User: The target is a DUF3775 domain-containing protein from Deinococcus: MSGRWADLHPVQRNYALALEEVKRVAVDVAFVQDLITLRFDHGDCTEQEWAELMDQADEELGLNAARAARDQALSALLVWGRTHTAQLRQVFAHRFTPDELAALDRIFDVFTRRGEVARMLLRLKVAA

The starting minibinder is: MELIKKYLNRLEFILWLLKEDYEEFKELVKENGATKESEEILEEFINKYIVIKKMYEWLKKQEQ

Co-folded model of the target and the binder:
């Protein structure tokens, strides 16, 4: 990712870097959460304590902050993308079908929808 | 010519982004159980990737 994106618009680069940071932090969180789960598996904490420690790991290692920064960068990317997709669309306007052009026109909408569904899936897991 | 390269770089970024978010979401769905909504999102990522890849390959041929 890094060197190959040097020529990107700052908004594109900022989102890519924010996404990489989320991934980097998530690896650290997963490692700590594996250790917490071992304590639970050995009977060293209750299910409630396990859940609290899992959430604490997210916050202490900055995963929530990293995700918030990514979401902010995504918002800027969506604004930029709508403006610059119109320019790019002209290149393909008479060579691709209306459905294909619509996919280009709304290319970034899937990321917002993915975020909403991901939050819903995680809420269902906690509630169960 | 330089505009074509700019657009190719933009399309490469979009393809990379679609693939990275698709893989991340796919793992989340596997861990939490698929729903109709999550399966539709996965399919949408795939469909968008295919379209953008076609556009990229056509535009790359124009670079000559």
């Amino acid at each position: 990712m890094s060197g190959r994106w040097a020529d990107l618009h700052p908004v594109q680069r900022n989102y890519a870097l924010a996404l990489e940071e989320v991934k980097r932090v998530a690896v650290d969180v997963a490692f700590v959460q594996d250790l917490i789960t071992l304590r639970f598996d050995h009977g060293d904490c209750t299910e409630q304590e396990w859940a609290e420690l899992m959430d604490q790991a997210d916050e202490e290692l900055g995963l929530n902050a990293a995700r918030a920064a990514r979401d902010q960068a995504l918002s800027a990317l969506l604004v930029w993308g709508r403006t610059h997709t119109a320019q790019l669309r002209q290149v393909f306007a008479h060579r691709f079908t209306p459905d294909e052009l619509a996919a280009l026109d709304r290319i970034f909408d899937v990321f917002t929808r993915r975020g909403e569904v991901a939050r819903m899936l995680l809420r269902l897991k906690v509630a169960a | 010519m330089e505009l074509i390269k700019k657009y190719l770089n933009r399309l490469e970024f979009i393809l990379w982004l679609l693939k990275e978010d698709y893989e991340e979401f796919k793992e989340l769905v596997k861990e939490n159980g698929a729903t109709k909504e999550s399966e539709e999102i996965l399919e949408e990522f795939i469909n968008k990737y295919i379209v953008i890849k076609k556009m990229y390959e056509w535009l790359k041929k124009q670079e000559q």

Reply: Nothing here comes from an assay; every structure and effect on binding is a model's prediction.

User: Characterise the binding outcome of mutating the binder's Phe25 to Tyr, Glu37 to Val, Glu40 to Trp and Ile41 to Glu.

Reply: Predicted binding is impaired. Tyr25 keeps target Val117 but loses Arg114 and Ala118, while Glu41 forms a salt bridge with target Arg113 but also loses Arg114. Positions 37 and 40 make no steady contact. Thinner packing may be responsible, though no mutation is isolated.

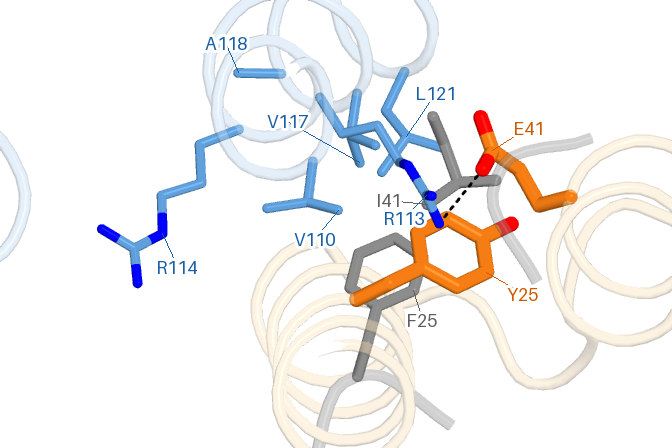
Phe25 to Tyr and Ile41 to Glu, old side chains gray and new orange, with target Arg113, Arg114 and Val117 in blue. Here and below, any dashes link polar atoms that lie close in one sampled model; the discussion ignores those that don't recur across predictions.

User: Does Met55 to Tyr tighten or loosen the modelled complex?

Reply: It loosens it greatly, leaving no reliable pose. Methionine nestles among target Phe92, Phe96, Glu100, Leu101 and Leu104, where a rigid ring probably cannot fit.

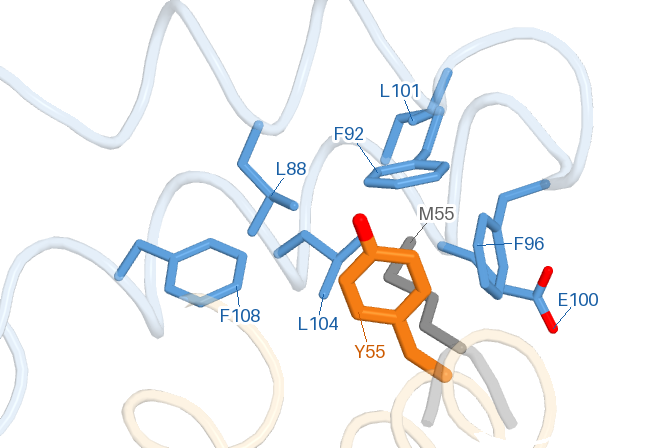
Met55 to Tyr among target Phe92, Phe96 and Leu104.

User: Is Trp58 to Asp favourable for binding?

Reply: No, it is predicted to be very unfavourable. Tryptophan lies against target Phe92, Arg95 and Phe96. Aspartate gives up that packing and brings a negative charge near target Glu100, which likely repels it.

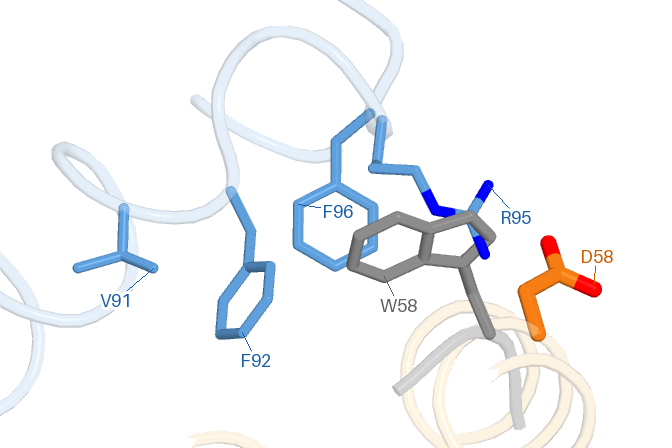
Trp58 to Asp beside target Phe92, Arg95 and Phe96.

User: Does the binder do better with Glu12 to Asp, Gly33 to Lys, Ile41 to Leu and Lys54 to Val?

Reply: No, predicted binding is far worse. Originally, Ile41 meets target Arg113 and Arg114, Lys54 pairs with target Glu100, and the other two only graze the target. This candidate cannot be placed with confidence, so the cause is unclear.

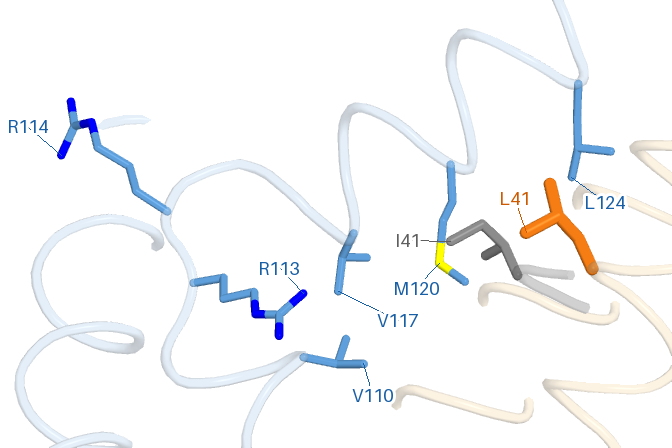
Ile41 to Leu near target Arg113, Arg114 and Val117.

User: Characterise the outcome of Phe13 to Leu, Leu17 to Gly, Glu24 to Lys and Met55 to Leu.

Reply: Modelled binding is severely impaired, with no dependable pose. Phe13 normally rests on target Trp5 and Leu8, Leu17 on target Tyr15 and Phe111, and Met55 in its pocket. Disturbing several hydrophobic contacts together may be too much.

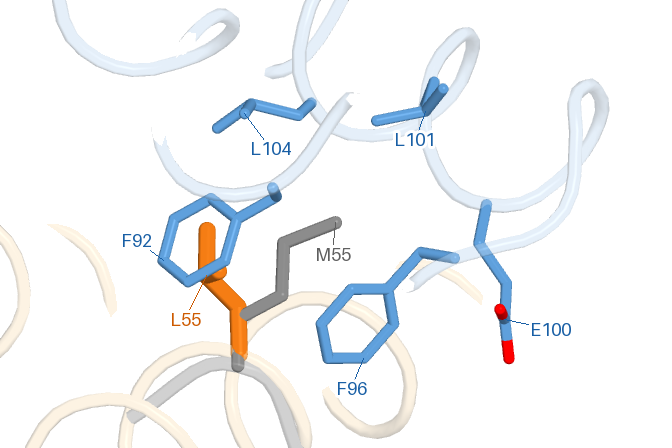
Met55 to Leu, overlaid on the earlier pose, with target Phe92, Phe96 and Leu104.

User: Does Glu12 to Asp alone tighten or loosen the complex?

Reply: Neither; the modelled complex holds about as well. Glutamate only brushes target Trp5, whereas aspartate packs against it and pairs with Arg4. Binder Lys48 loses a hydrogen bond, perhaps offsetting that. The starting sequence remains the best design so far.

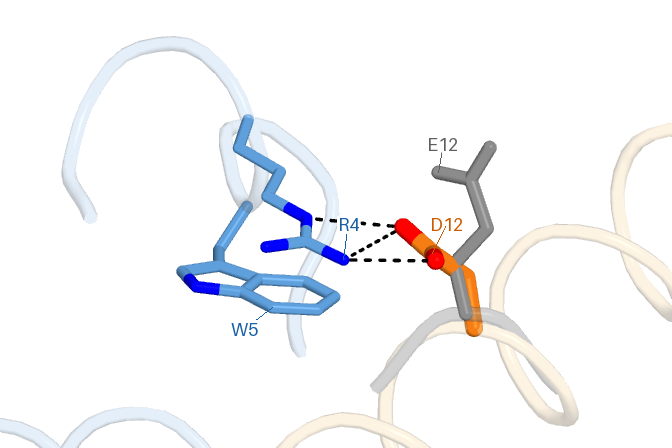
Glu12 to Asp beside target Arg4 and Trp5.

User: Is Val51 to Asn a favourable change?

Reply: Yes, it is predicted to be favourable, and this becomes the best design so far. Valine touches target Glu100 and Ala103; asparagine keeps only Glu100. Elsewhere, binder Arg10, Trp16 and Leu17 gain target Leu88, Glu20 and Phe108 respectively, while other contacts lapse. A polar amide may suit the charged neighbour, but local contacts do not explain the gain.

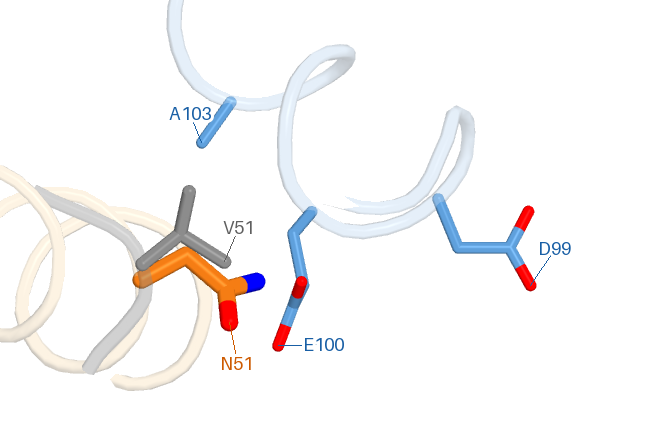
Val51 to Asn near target Asp99, Glu100 and Ala103.

User: With Asn51 kept, is binding better with Leu17 to Gly?

Reply: No, it is computed to be far worse. Leucine fills the space among target Tyr15, Leu77, Phe108 and Phe111, while glycine scarcely reaches Phe111. It probably leaves a cavity and may destabilise the binder's first helix.

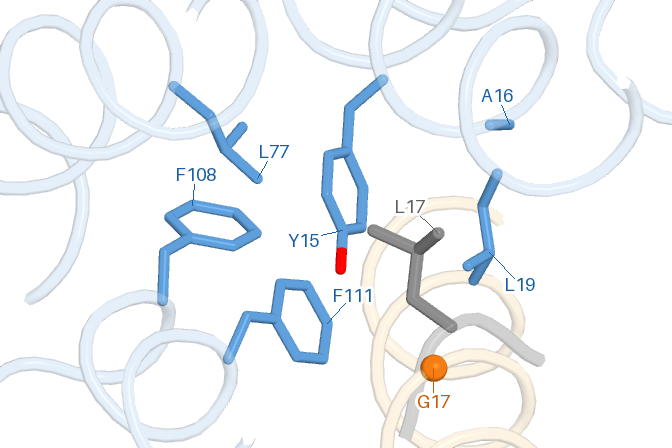
Leu17 to Gly among target Tyr15, Leu77, Phe108 and Phe111.

User: Characterise the outcome of Ile41 to Leu alone.

Reply: Predicted binding is impaired. Both side chains meet target Arg113, Arg114 and Val117, so those contacts offer no explanation. Farther off, binder Arg10 and Leu11 lose target Leu88, suggesting a shift in how the binder sits.

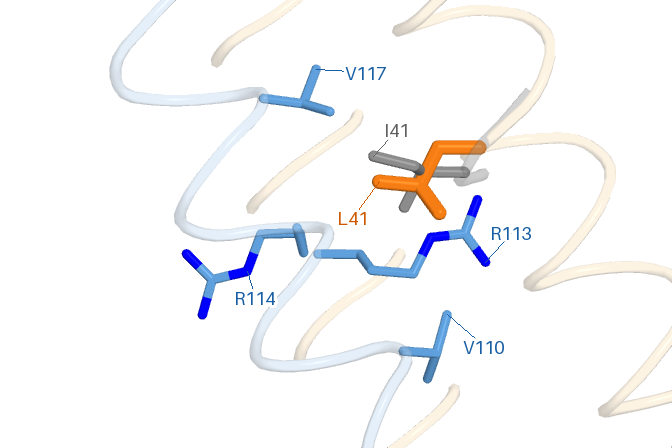
Ile41 to Leu against target Arg113, Arg114 and Val117.

User: Do Leu18 to Phe, Glu23 to Arg, Glu31 to Arg and Lys48 to Arg tighten or loosen the complex?

Reply: They tighten the modelled complex, and all join the best design so far. Where Leu18 meets only target Phe111, phenylalanine adds Ile107, Phe108 and Val110, plausibly filling that hydrophobic patch better. Arg31 newly reaches target Ala30, and position 23 stays peripheral. Arg48 keeps lysine's hydrogen bond to the backbone of target Ala103 and adds one to that of Asp105, though it sheds some packing and nears the like-charged Arg113. No single mutation can be credited.

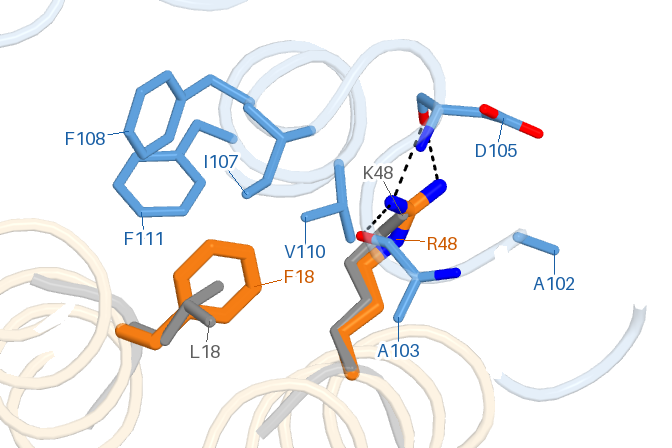
Lys48 to Arg and Leu18 to Phe with target Ala103, Asp105, Ile107 and Phe111.

User: Is adding Asn32 to Arg, Thr35 to Ile, Ile52 to Met and Lys54 to Ile favourable?

Reply: No, the prediction is strongly unfavourable, with no trustworthy pose. Beforehand, Asn32 hardly touches the target, Thr35 meets target Leu121, and Ile52 meets target Ile107. Removing Lys54's salt bridge to target Glu100 is one possible cause among several.

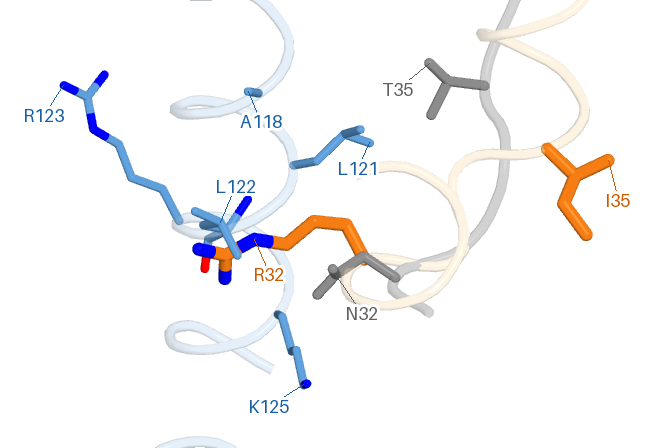
Asn32 to Arg and Thr35 to Ile, overlaid on the earlier pose, near target Leu121, Leu122 and Lys125.

User: Does the binder do better with Arg10 to Tyr?

Reply: No, predicted binding is much worse. Tyrosine retains target Trp80, His84 and Leu88, adds Thr85, and hydrogen-bonds to the backbone of Gly81 instead of His84. That hardly explains the drop, although binder Ile14, Trp16 and Leu17 lose contacts, so the ring may displace their helix.

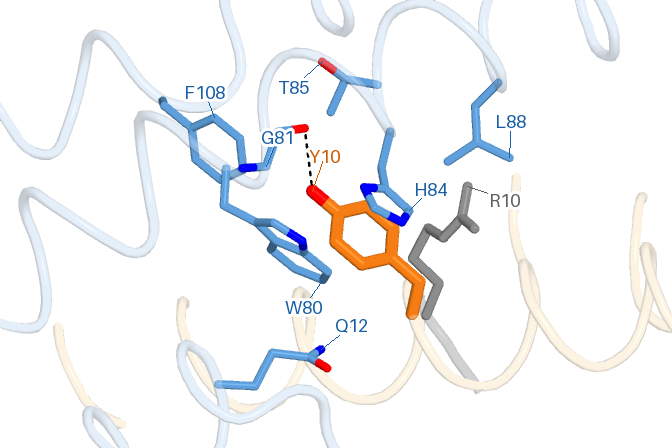
Arg10 to Tyr beside target Trp80, Gly81 and His84.

User: Characterise the outcome of Phe13 to Val, Asp21 to Ala, Arg48 to Val and Met55 to Ile.

Reply: Computed binding is greatly impaired. Ala21 cannot make aspartate's hydrogen bond to target Tyr15 or its salt bridges to Arg70 and Arg114. Val13 loses target Trp5 and Leu8, Val48 loses the bonds to the target's backbone, and Ile55 loses target Phe92 and Leu101. Any of these could contribute.

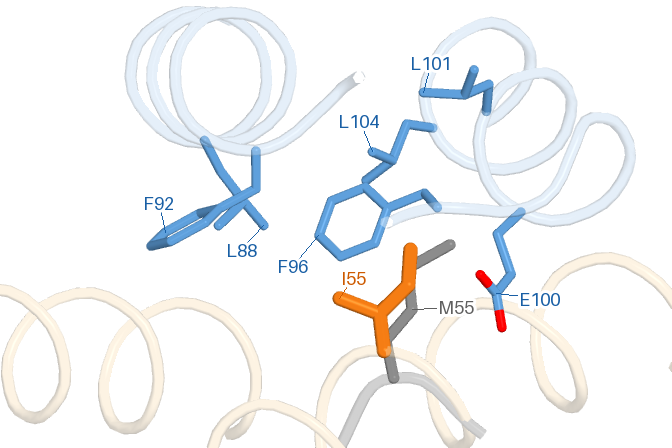
Met55 to Ile among target Phe92, Phe96 and Leu101.

User: Does Met55 to Ile alone tighten or loosen the complex?

Reply: It loosens the modelled complex sharply, and no convincing pose remains. Isoleucine is hydrophobic too, so the pocket around target Phe92 and Leu101 seems to need methionine's flexible, unbranched shape.

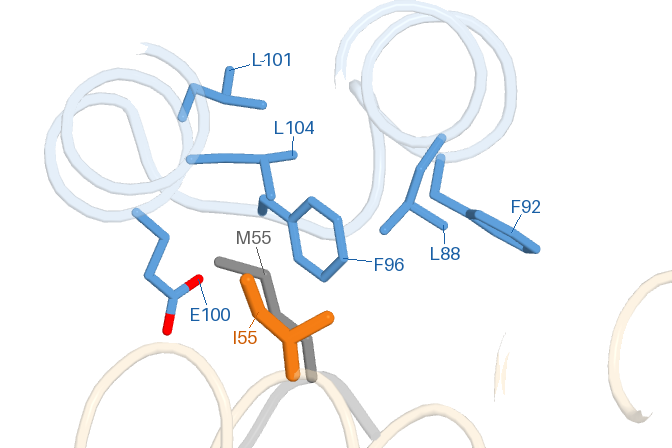
Met55 to Ile with target Phe92, Leu101 and Leu104.

User: Is Trp16 to Glu favourable?

Reply: No, it is expected to be highly unfavourable. Glutamate keeps target Trp5 and pairs with Arg4, but abandons Ala16, Leu19 and Glu20. A salt bridge apparently cannot replace the broad ring's packing.

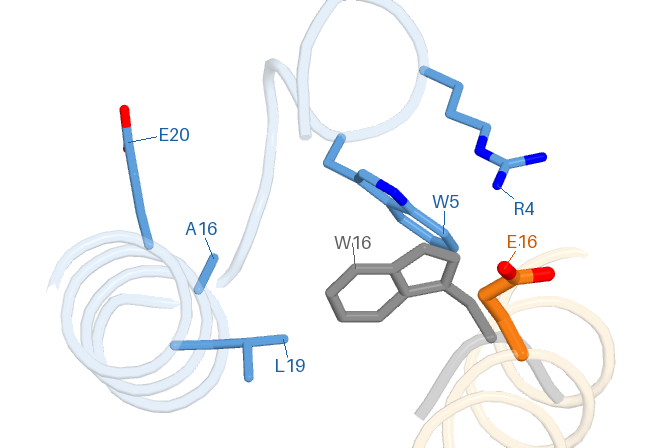
Trp16 to Glu near target Arg4, Trp5 and Leu19.

User: Is binding better with Arg10 to Asn, Glu24 to Tyr, Phe25 to Asn and Phe45 to Tyr?

Reply: No, this candidate is predicted to be far worse. Asn10 loses target His84 and Leu88, and Tyr24 forfeits salt bridges to target Arg67 and Arg70. Asn25 keeps only target Val117, and Tyr45 only target Val110. The damage may be shared among them.

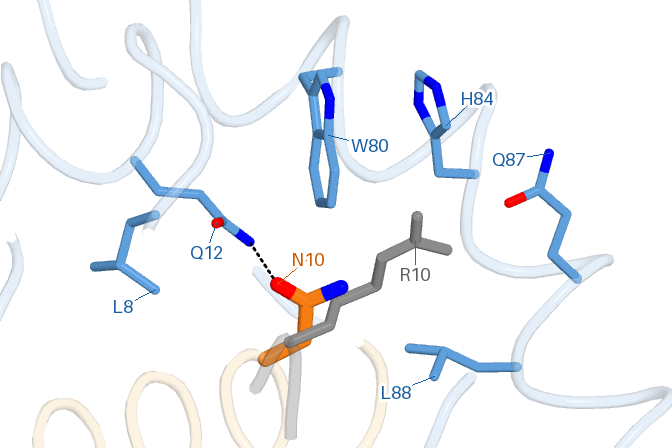
Arg10 to Asn near target Trp80, His84 and Leu88.

User: Characterise the outcome of Arg48 to Asn.

Reply: Predicted binding is heavily impaired. Asparagine trades the hydrogen bonds to the backbone of target Ala103 and Asp105 for one to Arg106, and binder Arg10 and Leu11 slip off target Leu88. Arginine's reach may help seat the whole binder.

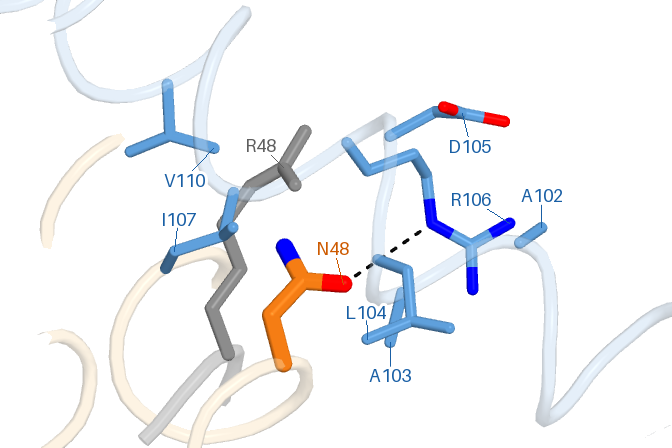
Arg48 to Asn beside target Ala103, Asp105 and Arg106.

User: Which design is best overall?

Reply: The one combining Leu18 to Phe, Glu23 to Arg, Glu31 to Arg, Lys48 to Arg and Val51 to Asn. It has a confidently modelled interface and is predicted to bind far better than the start: MELIKKYLNRLEFILWLFKEDYREFKELVKRNGATKESEEILEEFINRYINIKKMYEWLKKQEQ

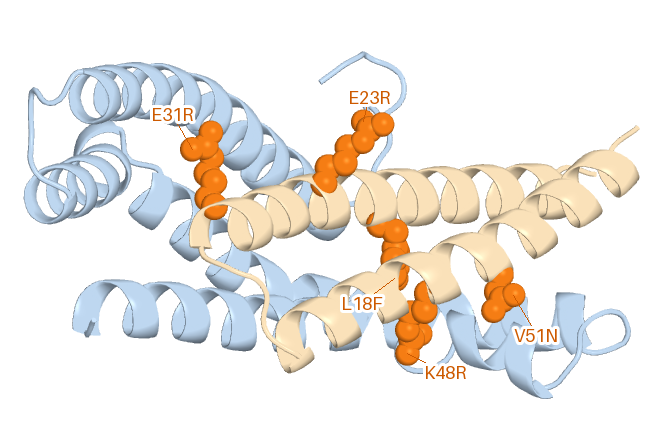
The whole final complex, target pale blue and binder pale orange, with mutated side chains as orange spheres.

User: What does this target want from a binder?

Reply: The predictions favour closely fitted hydrophobic side chains: binder Trp16 against target Trp5 and Leu19, binder Leu17 against target Tyr15 and Phe111, and binder Met55 and Trp58 against target Phe92 and Phe96. They also favour arginines at binder positions 10 and 48 that bond to the target's backbone, isoleucine over leucine at 41, and asparagine over valine at 51.

Support for the binder's aromatic Phe13, Phe18, Phe25 and Phe45 comes only from grouped mutations. The same holds for its Asp21 and Glu24, which face target arginines, and its Lys54, which faces target Glu100.

The predictions argue against replacing either interface tryptophan with an acid, stripping the side chain from 17, putting a ring or branch at 55, or shortening 48. A new salt bridge or hydrogen bond is not enough to justify disturbing the existing fit.